Designing a nanobody against Helicobacter PurS

The binder covers a patch of strands, with neighbouring helix and loop residues, on PurS, a subunit of phosphoribosylformylglycinamidine synthase from an unclassified Helicobacter.

Target sequence: MIKVKIEVSTREGILDPEAKAIYTALLHIDDKVASLKKSTVFYIDLDVSCVNEANMKAIALCEELLVNLVIQDYKIEVLS

Starting nanobody: EVQLVESGGGLVQPGGSLRLSCAASGRTDYLFMMAWFRQAPGQEREFVAGIIIARDTTLYADSVRGRFTNSRDNSKNTLYLQMNSLRAEDTAVYYCAAPRIYSPFRRRRAELYAYWGQGTLVTVSS

Backbone model:
């Protein structure tokens, strides 16, 4: 069993409407907030025996379901 | 963790060739990707070439495409960079690097890379 951390966020240069809405609301609380970016993090346990297999499966999960590659980026870290 | 040691640098005339080696040791079972970067005096580190080990996929900077070839010896955990048709602008310290995190859009960014060798100097001069 190998655990992976997958962080999904909007790609640089692409507007994240939810983050913009949150940022606008934050400015009403504190006008010194300069920027906001948010990410979704998944922690997934994979029934595999090696790091290369864990990375390969995590990439497949991202590209098949978890990530819209048109507008999002992802980062995979194998935890041990 | 992972240790990277470069070799093969030297002085070569324009149009010449060199082959760089990067020997990996330690927790090499964690290596998913390896890359070459270079740094000329007063410049930031620049991506040169990379390989995604499990997919046997190679990446090249536009400035070196067609002249440089990345390859790997799996039995020795060694990454090679064959540099042909060398030019004066290729003069730099060449670094081997490996990331701890995989990201498809950041593979060319030095900030992704956690493990670095000490570098090997390549000088292209008449």
């Amino acid at each position: 069993m190998i655990k992976v951390k997958i962080e999904v966020s909007t790609r640089e240069g692409i507007l994240d409407p939810e983050a913009k809405a949150i940022y606008t609301a934050l400015l009403h609380i504190d006008d010194k907030v300069a920027s906001l970016k948010k990410s979704t993090v998944f922690y997934i346990d994979l029934d595999v025996s090696c790091v290369n297999e864990a990375n390969m499966k995590a990439i497949a999960l991202c590209e098949e379901l978890l990530v819209n590659l048109v507008i999002q980026d992802y980062k995979i870290e194998v935890l041990s | 963790e992972v240790q990277l040691v470069e070799s093969g640098g030297g002085l070569v005339q324009p149009g010449g060739s060199l082959r760089l080696s990067c020997a990996a040791s330690g927790r090499t079972d964690y290596l998913f990707m390896m890359a070459w970067f270079r740094q000329a005096p007063g410049q930031e580190r620049e991506f040169v070439a990379g390989i995604i080990i499990a997919r046997d996929t190679t990446l090249y900077a536009d400035s070196v495409r067609g002249r440089f070839t990345n390859s790997r010896d799996n039995s020795k955990n060694t990454l090679y960079l064959q540099m042909n048709s060398l030019r004066a602008e290729d003069t730099a310290v060449y670094y081997c690097a490996a990331p701890r995190i995989y990201s498809p859009f950041r593979r060319r960014r030095a900030e992704l890379y956690a493990y670095w060798g000490q570098g090997t100097l390549v000088t292209v001069s008449s």

Positions run sequentially along each chain, not by an antibody numbering scheme. All structures and binding effects here are computed from a model of the interface, not measured. Each variant is made from, and compared with, the best design so far, called the incumbent.

1. Q: Is the R100H, I101L variant predicted to bind more strongly than the starting design? A: No, more weakly. In the binder's CDR3 loop, R100 forms a salt bridge with target E77, which the shorter, mostly neutral histidine only grazes. L101 keeps isoleucine's contacts with target K75 and E77 but loses I76. Either loss could be responsible.

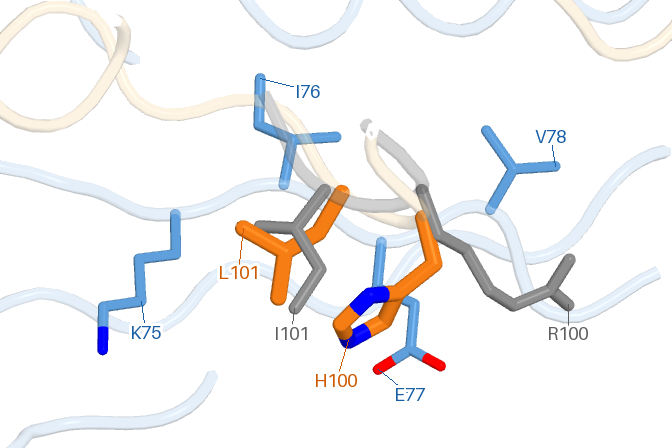
R100H and I101L near target K75, I76 and E77, with old side chains gray, new ones orange and target residues blue. The close-ups each come from a single predicted structure, whose polar contacts are dashed; some don't hold up in repeat predictions, and the text doesn't count them.

2. Q: Do D29E and F105H weaken predicted binding? A: Yes, greatly. D29 in CDR1 only brushes target V51, while F105 in CDR3 rests against target R11, L69 and D73. The variant cannot be placed reliably, so its contacts are unknown. A smaller, more polar ring at 105 is a plausible cause.

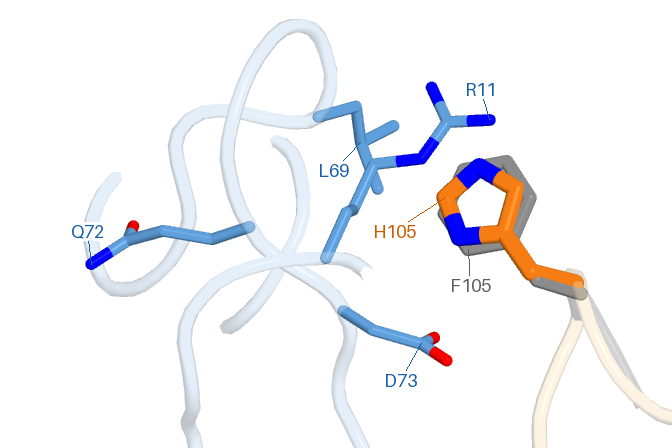
F105H beside target R11, L69 and D73.

3. Q: Is the R100T, Y102E variant predicted to be the better binder? A: No, far worse, with no dependable pose. Threonine cannot replace the salt bridge to target E77. Binder Y102 lies against target I59, Y74 and I76 and pairs its backbone with I76; a charged glutamate probably suits that greasy patch poorly.

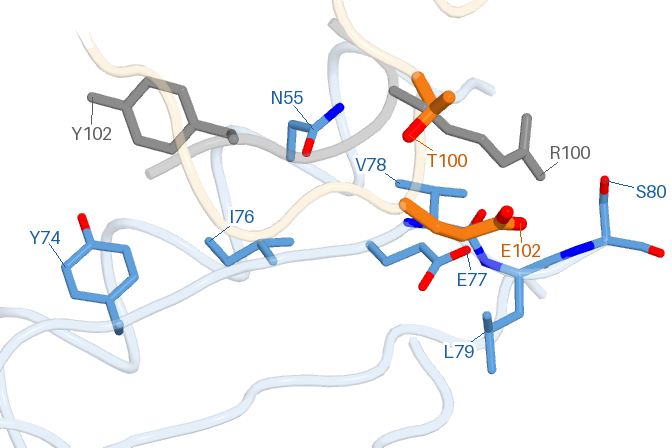
R100T and Y102E laid onto the earlier design's pose, near target Y74, I76 and E77.

4. Q: Is the A54L variant a stronger binder in the model? A: Yes, stronger, and it becomes the incumbent. Like alanine, leucine at this CDR2 position touches N52 and M56 on the target helix, but it probably buries more surface. Binder F32 meanwhile loses its close contacts with N52, N55 and M56.

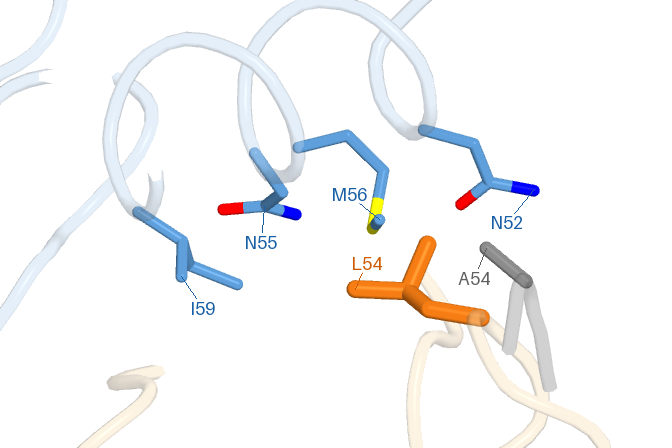
A54L beside target N52, N55, M56 and I59.

5. Q: Do Y102F and F105K weaken computed binding? A: Yes, severely. Binder F102 keeps every contact the tyrosine makes, so suspicion falls on K105. It still touches target D73 but gives up the ring's packing with L69 and R11, and brings a positive charge near that arginine.

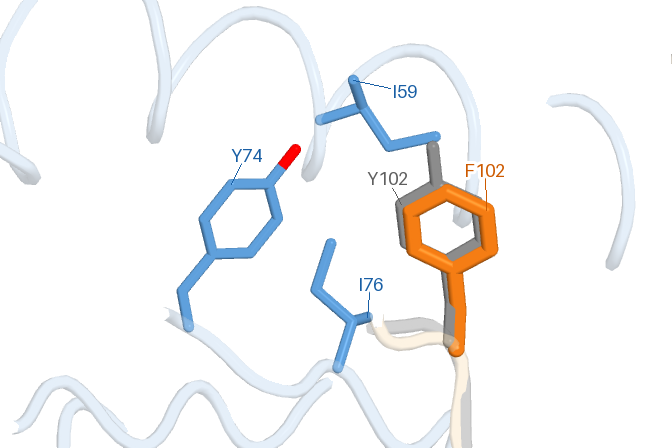
Y102F beside target I59, Y74 and I76.

6. Q: Is the F32Q variant predicted to be the better binder? A: No, much worse, and its position on the target is uncertain. F32 in CDR1 now only skims target N55, so direct contacts do not explain the drop. The ring may support the binder's own loops.

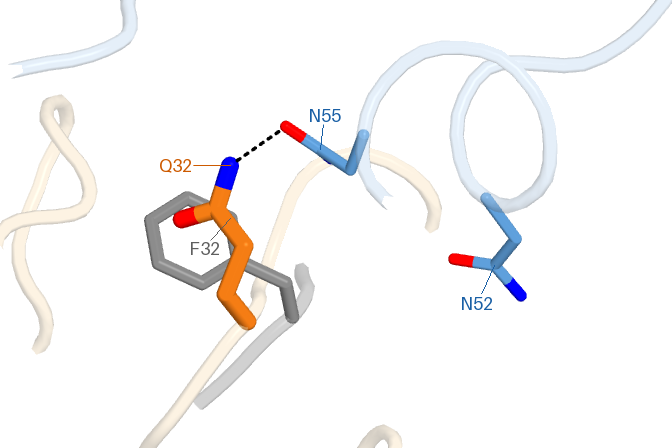
F32Q near target N52 and N55.

7. Q: Is the F32Q, F105Y variant expected to bind more strongly than the incumbent? A: No, far more weakly. Tyrosine adds a hydroxyl to the ring facing target R11, L69 and D73, but no trustworthy pose emerges. Since F32Q alone does similar damage, this says little about F105Y.

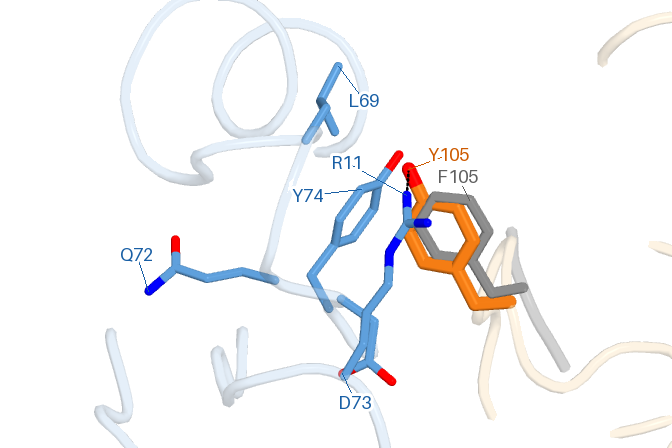
F105Y near target R11, L69 and D73.

8. Q: Do F32Q and M33L weaken predicted binding? A: Yes, sharply. Binder M33 in CDR1 has no lasting contact with the target, and the model again cannot settle on a pose. Leucine at 33 does not appear to make up for the missing ring next door.

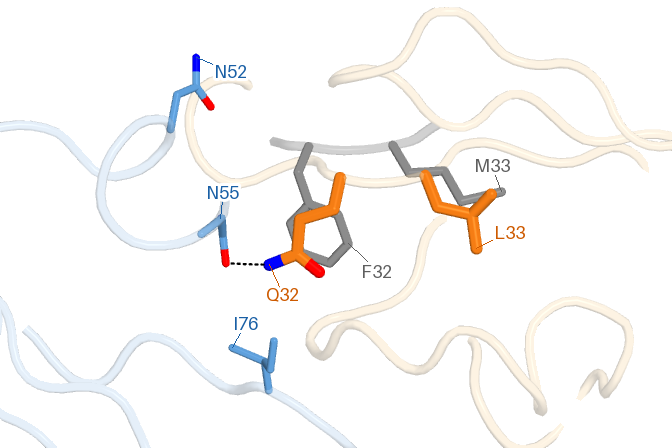
F32Q and M33L near target N52, N55 and I76.

9. Q: Is the L54F variant predicted to be the better binder? A: No, comparable. Phenylalanine keeps leucine's contacts with target N52 and M56 and adds N55 and I59. Leucine perhaps already supplies enough hydrophobic bulk, and it stays.

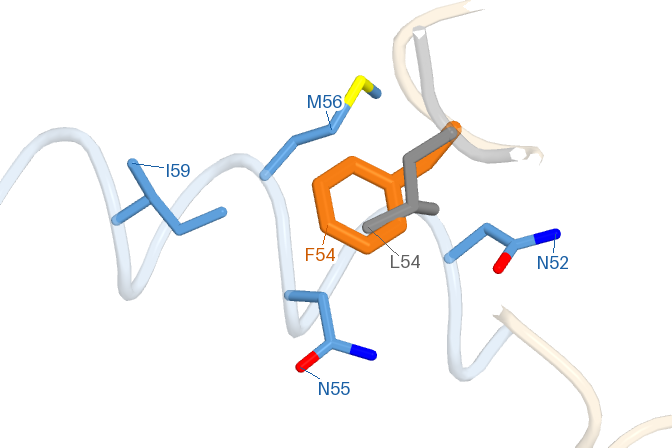
L54F beside target N52, N55, M56 and I59.

10. Q: Is the Y30M, R100V variant a stronger binder in the model? A: No, weaker. Y30 in CDR1 rests on target V51, which methionine scarcely reaches. V100 trades the salt bridge with target E77 for faint contact with I76 and E77. Both sites loosen, so either may matter.

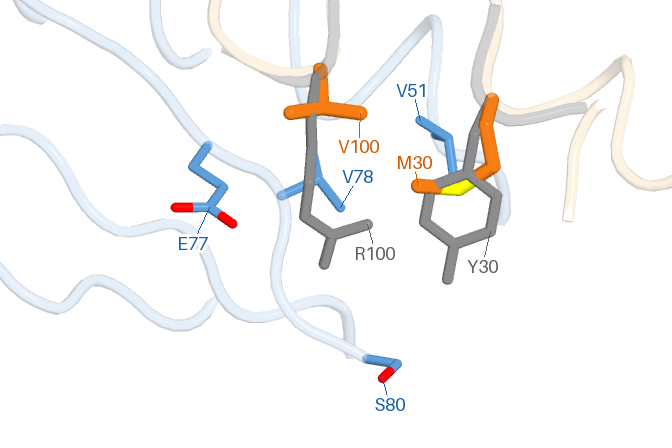
Y30M and R100V near target V51, E77, V78 and S80.

11. Q: Do R55L and R106E weaken computed binding? A: No, they strengthen it, and both are carried forward. In CDR2, R55 has no persistent contact, whereas L55 meets the hydrophobic target M56. In CDR3, R106 pairs with target D73 but sits near the positive K37 and K75; E106 instead pairs with K75 and sits near the negative E12 and D73. Binder R109 also loses its salt bridge to E12. With charge effects so mixed, neither mutation can be credited alone.

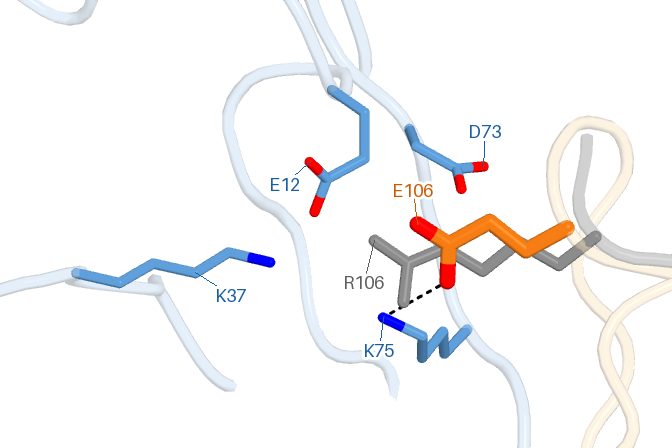
R106E among target E12, K37, D73 and K75.

12. Q: Is the P104Y, E106K variant predicted to be the better binder? A: No, far worse. In CDR3, Y104 keeps proline's contact with target Y74, adds L69, and hydrogen-bonds to D73 through its backbone. K106 gains a salt bridge with target E12 but loses the one with K75 and lies near both K37 and K75. Repulsion may outweigh the gains, though binder R100 and S103 also lose hydrogen bonds to the target backbone.

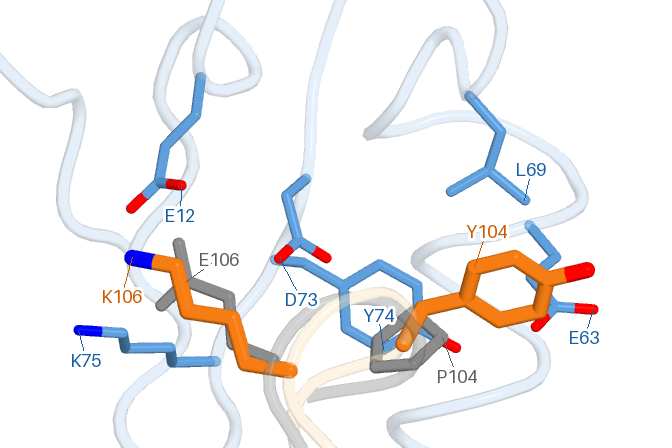
P104Y and E106K near target E12, L69, D73, Y74 and K75.

13. Q: Is the F105Q, E106A variant expected to bind more strongly than the incumbent? A: No, more weakly. Q105 retains target D73 but lets go of R11 and L69, and A106 gives up the salt bridge to K75. Binder S103 also loses its hydrogen bond to D73. Lost packing and lost charge pairing may both contribute.

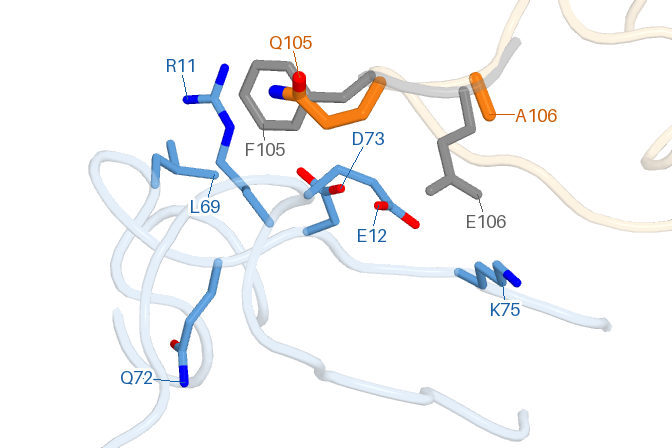
F105Q and E106A near target R11, L69, D73 and K75.

14. Q: Do P104Y and F105Y weaken predicted binding? A: No, they strengthen it, and both join the incumbent. Y104 adds target L69 to its contact with Y74, and its backbone hydrogen-bonds to D73 and Y74; unlike proline, it has an amide hydrogen to donate. Y105 keeps the old ring's contacts and adds hydrogen bonds to target R11, D73 and the L69 backbone. This network probably offsets binder S103's lost bond to Y74. It also suggests that E106K was the liability in variant 12.

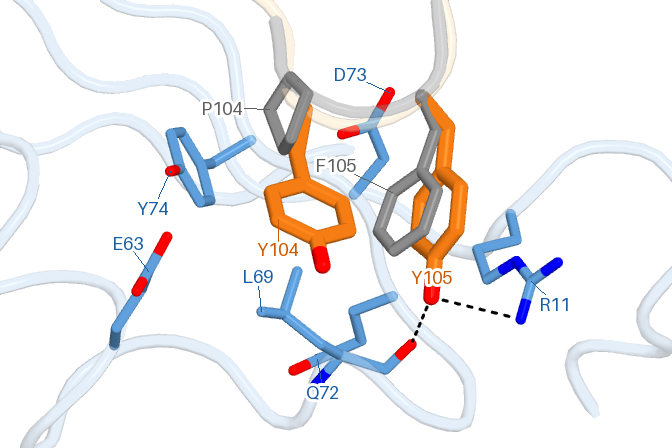
P104Y and F105Y beside target R11, L69, D73 and Y74.

15. Q: On this incumbent, is the F32Q variant predicted to be the better binder? A: No, worse. Where phenylalanine grazes target N55, glutamine hydrogen-bonds to N55 and the I76 backbone, yet binder L54 loses contact with M56. The new bonds apparently do not repay the loss of the ring.

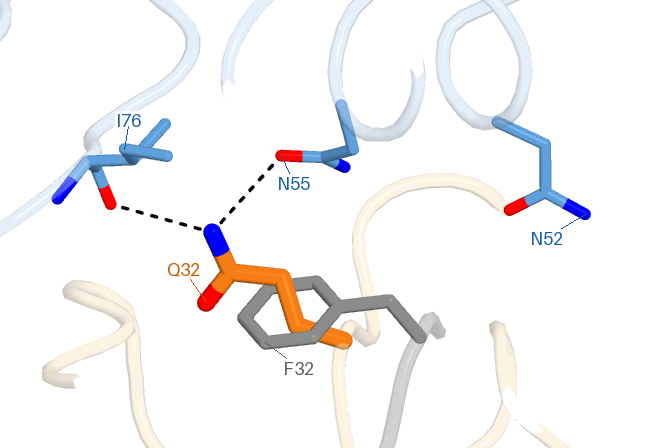
F32Q near target N52, N55 and I76.

16. Q: Is the F32Q, L54A variant a stronger binder in the model? A: No, weaker. Q32 again bonds to target N55 and I76, and A54 touches N52, N55 and M56 as leucine does. Binder L55 shifts from target M56 to I59. Shrinking position 54 does not appear to rescue the glutamine.

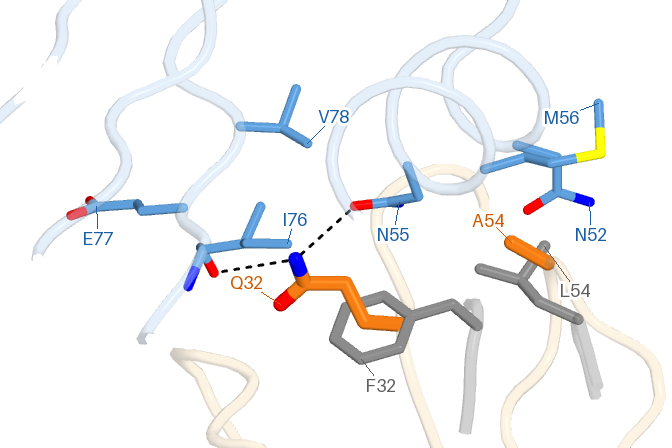
F32Q and L54A near target N52, N55, M56 and I76.

17. Q: Do L54A and A110P weaken computed binding? A: Yes, they do. Neither alanine nor proline at CDR3 position 110 holds on to the target. A54 loses target N55, while binder L55 loses M56 and Y102 loses I59, although Y30 and F32 gain contacts. Undoing A54L is the likely cost, but proline could also alter the loop.

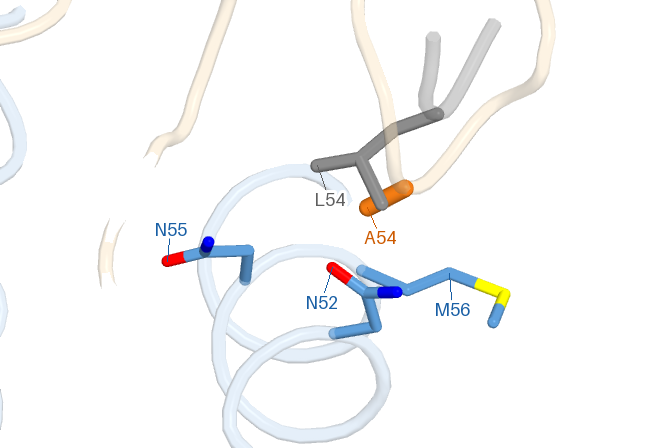
L54A beside target N52, N55 and M56.

18. Q: Is the Y105W variant predicted to be the better binder? A: No, comparable, so tyrosine stays. Tryptophan still lies against target R11, L69 and D73, exchanging the hydrogen bond to R11 for one to the Q72 backbone. Either large aromatic seems to fit.

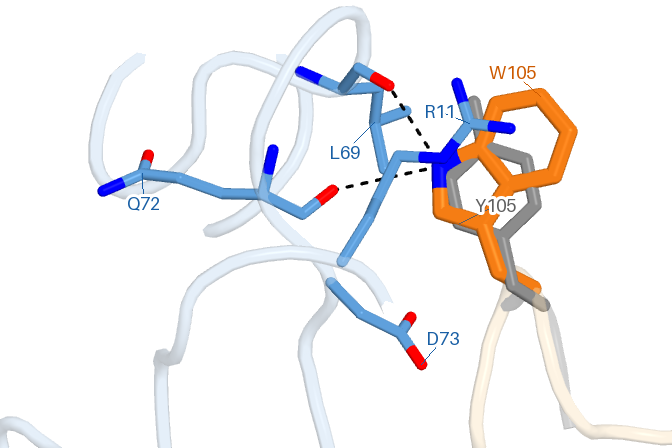
Y105W beside target R11, L69, Q72 and D73.

19. Q: Is the M33L, L54A variant expected to bind more strongly than the incumbent? A: No, more weakly. Binder position 33 stays clear of the target, and A54 touches the same residues as leucine. Binder F32 gains target N55 and I59, but L55 loses M56, as in every return to alanine at 54. That hints at poorer packing on the helix, though M33L may contribute.

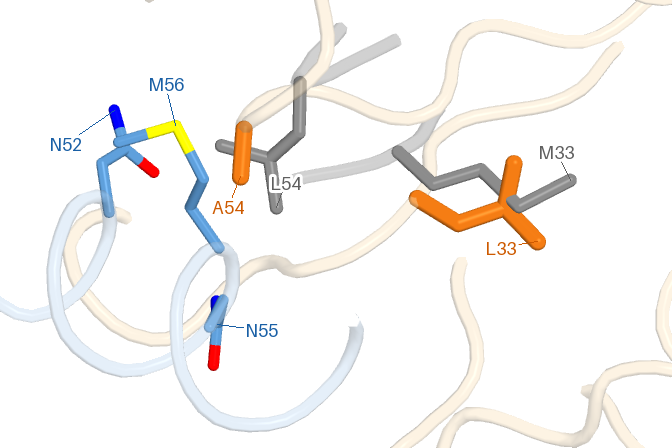
M33L and L54A near target N52, N55 and M56.

The best design overall is variant 14, carrying A54L, R55L, P104Y, F105Y and R106E. It is predicted to bind far better than the start, with a confidently modelled interface.

Final nanobody: EVQLVESGGGLVQPGGSLRLSCAASGRTDYLFMMAWFRQAPGQEREFVAGIIILLDTTLYADSVRGRFTNSRDNSKNTLYLQMNSLRAEDTAVYYCAAPRIYSYYERRRAELYAYWGQGTLVTVSS

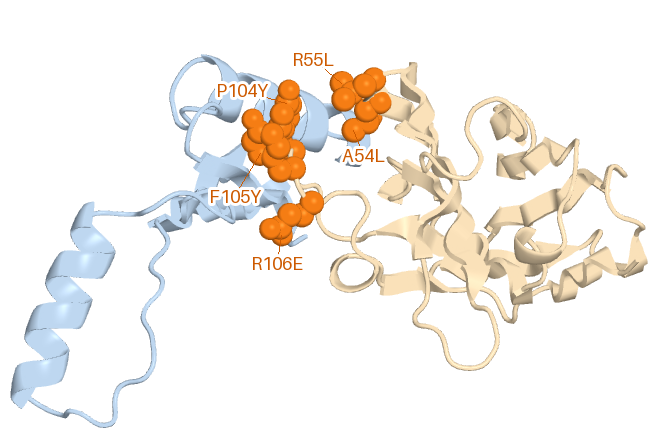
The final complex, with the target pale blue, the binder pale orange and side chains that differ from the start as orange spheres.

The predictions favor a binder whose CDR3 runs along the target strand from D73 to E77. I101 covers K75 and E77, an aromatic at 102 covers I59, Y74 and I76, and S103 hydrogen-bonds to D73. Tyrosine suits 104, and tyrosine or tryptophan suits 105, around target L69 and R11. Glutamate at 106 pairs with target K75, though its benefit is never isolated. On the target helix, the predictions favor leucine or phenylalanine at 54, leucine at 55 against M56, and Y30 against V51.

They also favor keeping binder F32, despite its slight contact, and, less certainly, R100. They argue against glutamine at 32 and alanine at 54 and, from paired mutations only, against glutamate at 102, lysine at 106, and histidine, lysine or glutamine at 105.